Designing a nanobody against an XRE family transcriptional regulator

The target, from Oxalobacteraceae: MSFLKDLTASPSYNPNRVLDAIIAKLDLKNDAALSRALEVAPPVISKIRHNTLPIGATILIRMHEISDYSIRELRDLMTH

The starting nanobody: EVQLVESGGGQVETGGSLRLSCQASGSISSAYLMAWFRQRPGKEREFVATIFTDIPITTYGSSVKGRFTISRDNAKSTVYLQMNSLKPEDTAVYYCYATINGRKSWGQGTQVTVSS

Folding the sequences together gives this model.
Amino acid sequence: MSFLKDLTASPSYNPNRVLDAIIAKLDLKNDAALSRALEVAPPVISKIRHNTLPIGATILIRMHEISDYSIRELRDLMTH
Amino acid sequence: EVQLVESGGGQVETGGSLRLSCQASGSISSAYLMAWFRQRPGKEREFVATIFTDIPITTYGSSVKGRFTISRDNAKSTVYLQMNSLKPEDTAVYYCYATINGRKSWGQGTQVTVSS
Repeated sequence: MSFLKDLTASPSYNPNRVLDAIIAKLDLKNDAALSRALEVAPPVISKIRHNTLPIGATILIRMHEISDYSIRELRDLMTH
Repeated sequence: EVQLVESGGGQVETGGSLRLSCQASGSISSAYLMAWFRQRPGKEREFVATIFTDIPITTYGSSVKGRFTISRDNAKSTVYLQMNSLKPEDTAVYYCYATINGRKSWGQGTQVTVSS
């Protein structure tokens, strides 16, 4: 959790950027399609969007695998 | 609801340049993604480039990286696609796209034709 700790504390933290970037890059239909691609239940996407669940390492790795964004790029999309 | 209007399409010879514009209007938050997609004849729609309105991060599809540049003018709510070194395979309908927290909007598209 420590490598993600600074992300959620940043004043610019916005996990919606990374979710919307992946939806765009993969031309996904909606959040339900994103949840299937990330192999998470649909409520997980909503919790991430509303900042009630941080993006953990497992989800971050899956984002990298499906989108071909590097881990650095994914981190930069979440925080700036 | 976000409305998107593309312009700047047309015909150009191989090696030439075009600049596409996309103006956004309607219900716009301060932080949204805008993008360009294209659909080449007989092909599935493909991702071209993204830009965010609130941070200086851009992404490009591999086939256009180094030749195309996405940019923005937030005062005009407008995103641009500068297309240089155009090739016949860039011939496509180019679509503007916006998403705000997963809610997507598409423009009607503008035709780009690159002649050999």

The site is mostly helical. One target stretch presents R17, D20, A21, A24 and K25, then runs into a loop carrying D27, L28 and K29. A second supplies Y69, D76 and L77. The binder's CDR1 and CDR3 meet around target D20, its CDR2 spans both stretches, and its framework covers target A24, K25 and D27.

Numbering is sequential along each chain and follows no antibody scheme. Every structure and outcome here is computed rather than measured, so read each effect on binding as a prediction. Each step alters the incumbent, the best design so far.

Problem 1. What does the substitution L33P in CDR1 do?

Solution. It is predicted to impair binding severely and is dropped. Binder L33 rests against target D20 and A21, whereas the proline variant cannot be placed reliably. Proline has less reach and restricts the backbone, and either property may matter.

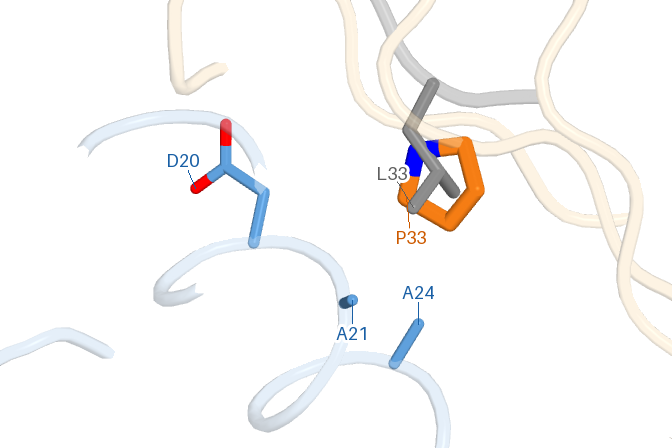
L33P beside target D20, A21 and A24, with the old side chain gray, the new one orange and target residues blue. The close-ups each come from a single predicted structure, whose polar contacts are dashed; the text counts only contacts that most of the models share.

Problem 2. How do F52P, D54E and I55E fare together in CDR2?

Solution. The trio is inferior by the score, so the incumbent stays. Binder F52 lies against target R17, A21 and L77, and proline keeps only L77. Binder E54 loses the aspartate's salt bridge to target R17, and E55 loses the isoleucine's packing against target R17 and H80. Binder T53 now meets target R17, apparently too little to compensate. No single substitution can be blamed.

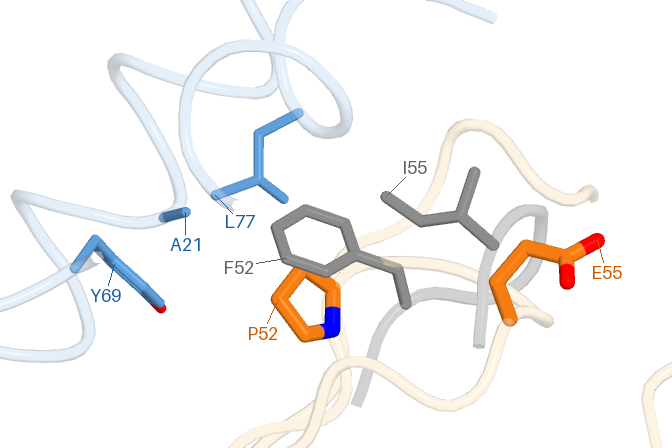
F52P and I55E near target A21, Y69 and L77, with the old binder laid onto the new pose.

Problem 3. What happens with F52A alone?

Solution. The substitution is predicted to destabilize the complex and is discarded. Alanine only grazes target R17 and no longer reaches A21 or L77. Binder Y32 gains contact with target N16, and binder K104 pairs with target D27, but these seem not to replace the ring's broad nonpolar surface.

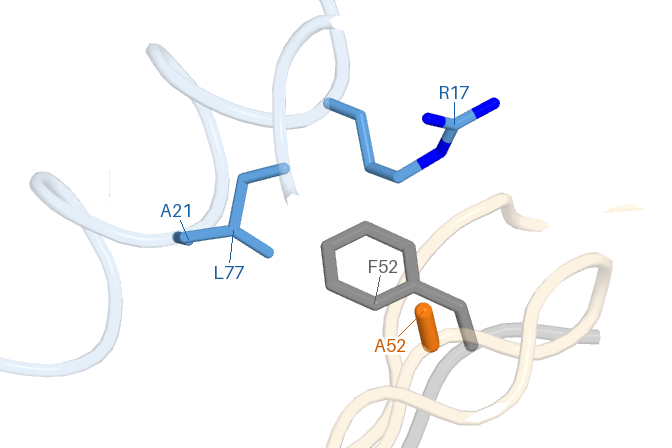
F52A with target R17, A21 and L77.

Problem 4. What about lysine at that position, F52K?

Solution. This variant is far inferior by the score, and F52 stays. No dependable pose emerges, so its contacts are unknown. Plausibly, a positive charge is poorly suited to a spot between target R17 and the nonpolar A21 and L77.

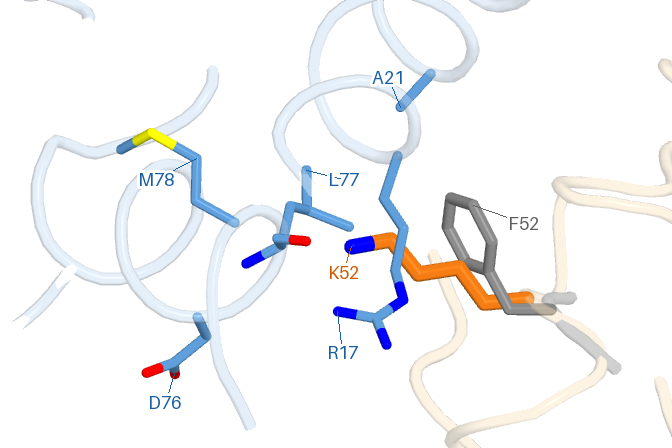
F52K laid onto the earlier design's pose, near target R17, A21, D76, L77 and M78.

Problem 5. What follows from A31G in CDR1?

Solution. A31G is predicted to improve binding and enters the incumbent. Binder A31 only brushes target N14, glycine has no lasting contact, and binder K104 stops packing against target K29. These contacts do not explain the gain, though glycine may let the loop settle more comfortably.

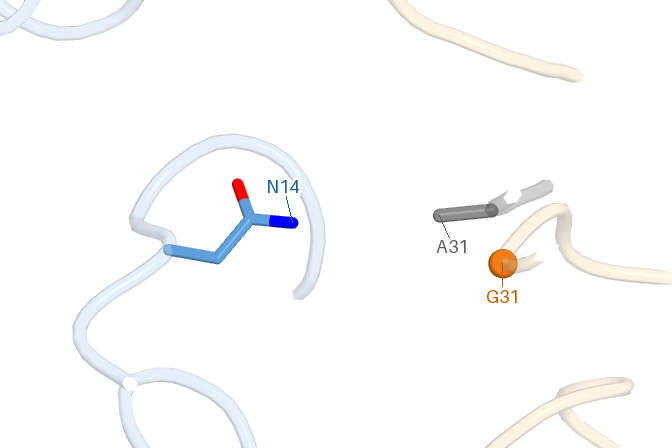
A31G beside target N14.

Problem 6. How does L33P behave with G31 in place?

Solution. It is again predicted to destabilize the complex greatly, and the incumbent stands. Binder L33 now covers target D20, A21 and A24, while the variant has no trustworthy pose. The nearby glycine is evidently not enough to accommodate proline.

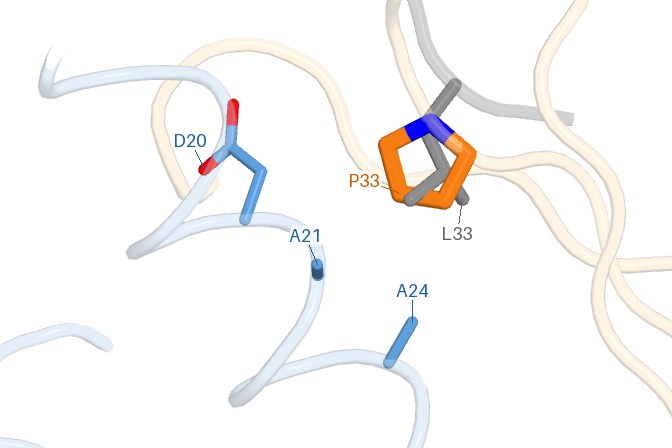
L33P with target D20, A21 and A24.

Problem 7. What is the effect of T99I in CDR3?

Solution. By the score it is inferior, so threonine stays. Isoleucine keeps the contact with target D20 and adds target I23, but binder T59 loses its hydrogen bond to target Y69. The local gain in nonpolar packing may come at the price of a poorer fit elsewhere.

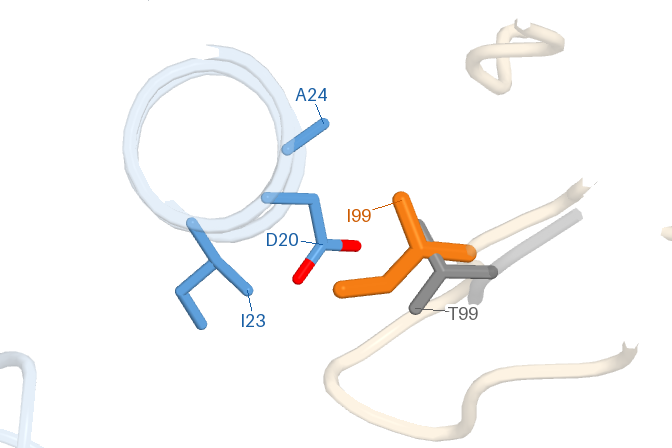
T99I with target D20, I23 and A24.

Problem 8. What does exchanging leucine for its isomer, L33I, do?

Solution. It is predicted to impair binding sharply and is rejected. Isoleucine still meets target D20 and A21 but misses A24. Binder F37 also loses target A24, and the hydrogen bond from binder T59 to target Y69 disappears. Both isomers are hydrophobic, so shape is the likely cause, since isoleucine branches closer to the backbone.

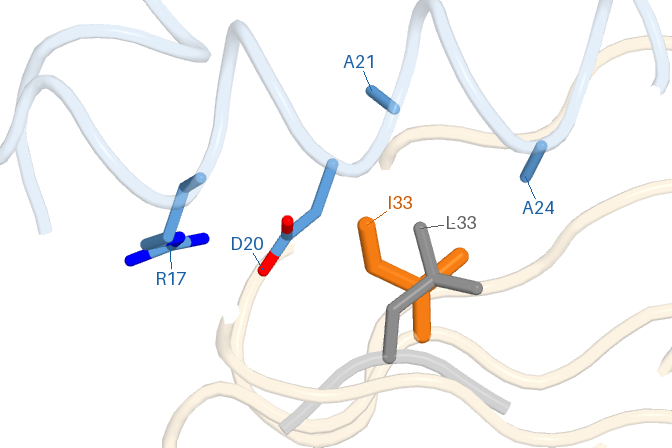
L33I with target R17, D20, A21 and A24.

Problem 9. How do T50V and D54K in CDR2 combine with Y97N in CDR3?

Solution. The result is far inferior by the score, and none is kept. Binder T50 skims target A24 and Y69, while valine skims only Y69. D54K replaces the salt bridge to target R17 with a like charge that makes no stable contact. Y97N removes a ring from target A24, which binder F37 also leaves. Hydrogen bonds to target Y69 and K29 vanish, although binder K104 gains a salt bridge to target D27. The losses probably add up, but their shares are unknown.

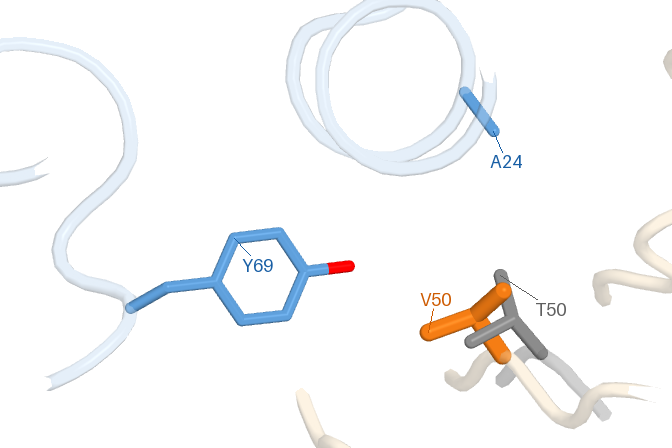
T50V with target A24 and Y69.

Problem 10. What comes of I55G and T59F in CDR2, together with I100G in CDR3?

Solution. They are predicted to destabilize the complex greatly, leaving the incumbent in place. Beforehand, binder I55 lies against target R17 and H80, T59 touches target K25 and hydrogen-bonds to target Y69, and I100 grazes target D20. The variant cannot be positioned with confidence. Glycines remove packing and loosen loops, and phenylalanine lacks threonine's hydroxyl, so any of the three could contribute.

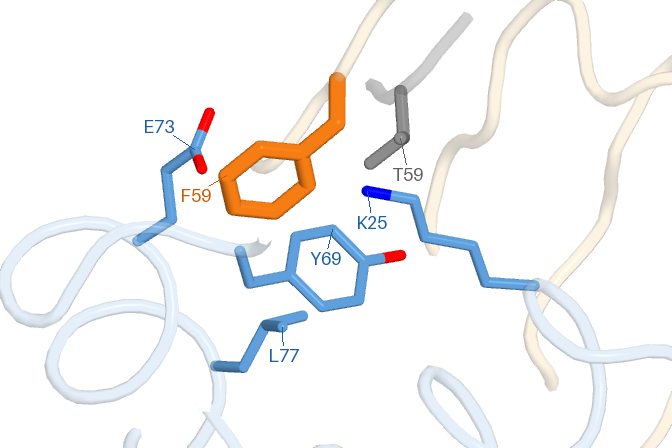
T59F with target K25, Y69, E73 and L77.

Problem 11. What happens when L33P in CDR1 accompanies T99I and I100K in CDR3?

Solution. The combination is superior by the score, and all three enter the incumbent. Binder P33 sits against target D20 and A21, giving up A24. Binder I99 adds target I23, and K100, like the isoleucine before it, hardly touches target D20. Binder I55 gains target L77, while binder F37, I57 and T59 lose interactions with target A24, D76 and Y69, respectively.

L33P and T99I are each inferior alone, so their effects depend on context. The contacts do not explain the reversal, and I100K, never tested alone, cannot be given the credit.

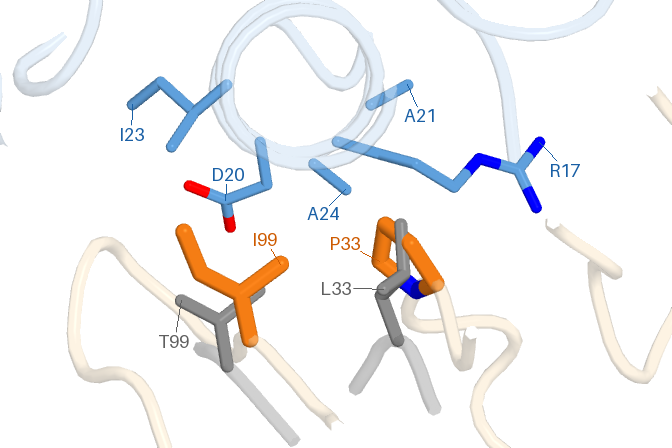
L33P and T99I with target R17, D20, A21, I23 and A24.

Problem 12. What does G102S in CDR3 do?

Solution. Predicted binding is essentially unchanged, and glycine stays. Serine preserves the backbone hydrogen bond to target D20 and adds a hydrogen bond to target D31. The new bond may merely repay the cost of taking polar groups out of water.

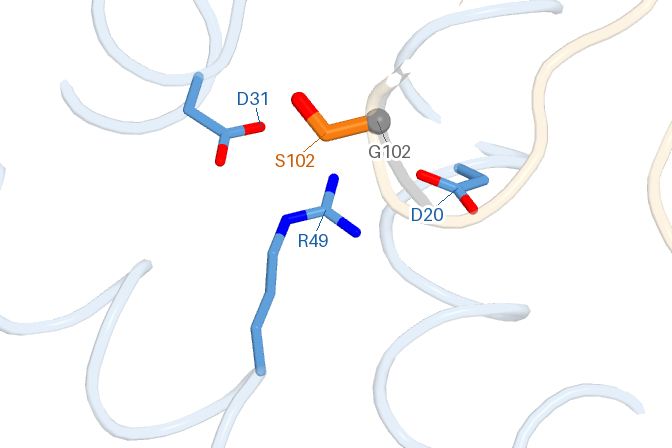
G102S with target D20, D31 and R49.

Problem 13. How does K104Q in CDR3 fare?

Solution. It is predicted to stabilize the complex and is carried forward. Both side chains hydrogen-bond to the backbone of target L28 and K29, so the contacts alone show no cause. Neutral glutamine may do the same job without holding a positive charge beside target K29.

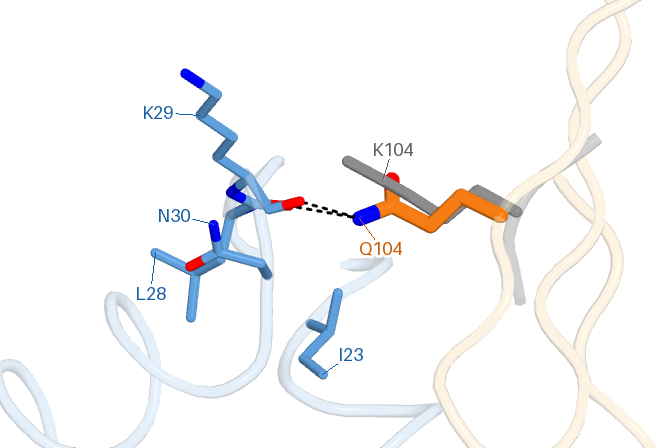
K104Q with target I23, L28, K29 and N30.

Problem 14. What follows from G102K in CDR3?

Solution. Lysine is predicted to impair binding and is not kept. The backbone hydrogen bond to target D20 survives and the side chain reaches target R49, but binder I55 loses target R17. Bringing lysine against arginine may be electrostatically costly, and the added bulk may shift the binder.

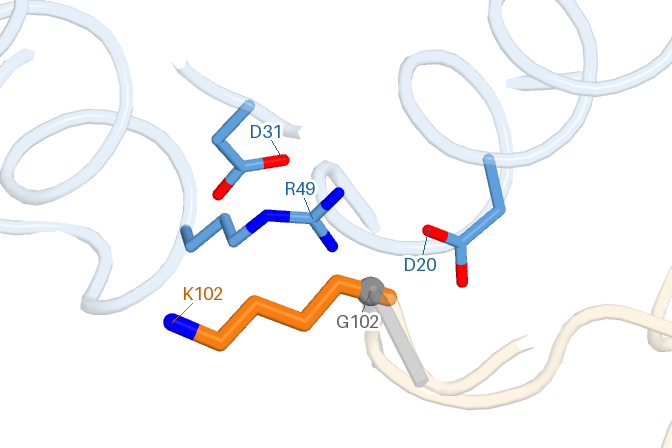
G102K with target D20, D31 and R49.

Problem 15. What is the effect of N101I next door?

Solution. The variant is about level by the score, so N101 remains. The hydrogen bond to target D20 uses the binder's backbone and survives. Isoleucine adds packing against target N16, and CDR1 gains contacts with target N14, N16 and R17. However, binder P33 loses target A21 and binder I55 loses target R17, so gains and losses may cancel.

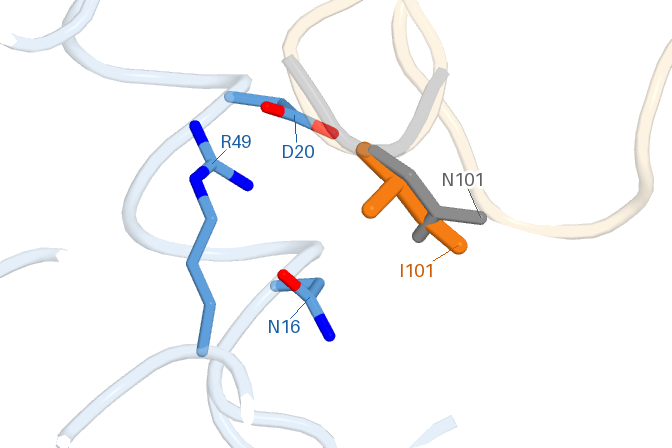
N101I with target N16, D20 and R49.

Problem 16. How does G102L in CDR3 compare with the incumbent?

Solution. It is far inferior by the score and is discarded. Leucine leans on target R49, but the backbone hydrogen bond to target D20 is gone. Binder F52 and I55 both leave target R17, although F52 gains target Y69. With serine neutral and both lysine and leucine unfavorable, limited room is a reasonable inference.

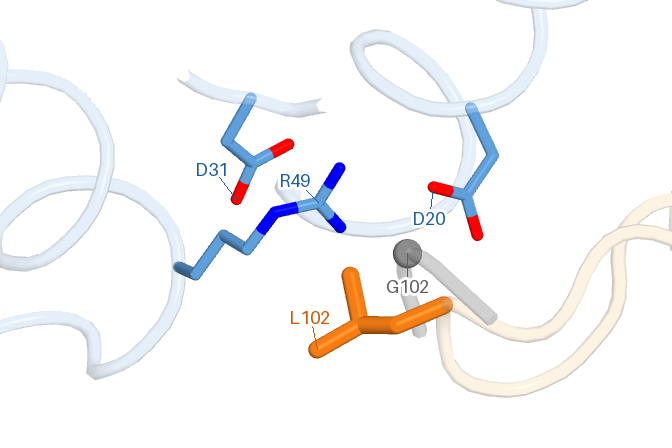
G102L with target D20, D31 and R49.

The best design overall comes from step 13. It carries A31G, L33P, T99I, I100K and K104Q, is far superior to the start by the score, and has a confidently predicted interface.

Its sequence: EVQLVESGGGQVETGGSLRLSCQASGSISSGYPMAWFRQRPGKEREFVATIFTDIPITTYGSSVKGRFTISRDNAKSTVYLQMNSLKPEDTAVYYCYAIKNGRQSWGQGTQVTVSS

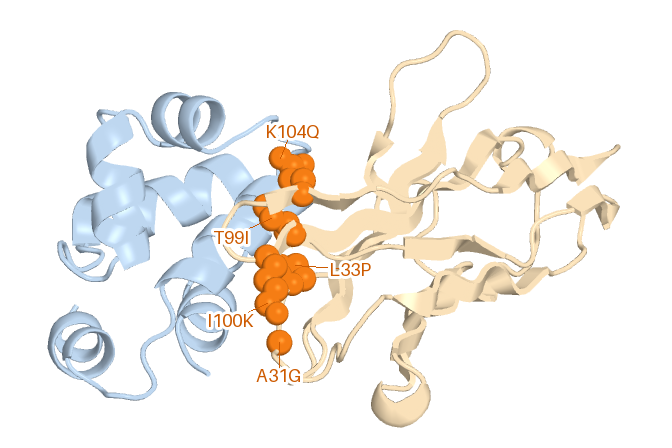
The whole final complex, with the target pale blue, the binder pale orange and side chains that differ from the start as orange spheres.

Against this target, the predictions favor a CDR2 with broad nonpolar side chains and a well-placed acid. Aromatic F52 covers target R17, A21 and L77, binder I55 and I57 join it around target L77, and binder D54 pairs with target R17. Binder Y97 covers target A24, binder F47 and T59 meet target K25, and framework F37 and R45 engage target D27, the arginine through a salt bridge.

Around target D20, they favor backbone hydrogen bonds from binder positions 101 and 102. The first accepts asparagine or isoleucine, while the second should stay small. Glycine is preferred at binder position 31, and neutral glutamine at 104, facing the target's loop backbone. Binder P33 and I99 are favored only as a set with K100, and leucine and threonine do better when either is changed alone.

The predictions argue against removing the binder's ring at 52, placing isoleucine at 33 or adding bulk at 102. Less directly, since these changes come in groups, they also argue against giving up D54, I55 or Y97. An added contact is worth judging by what the rest of the interface loses to make it.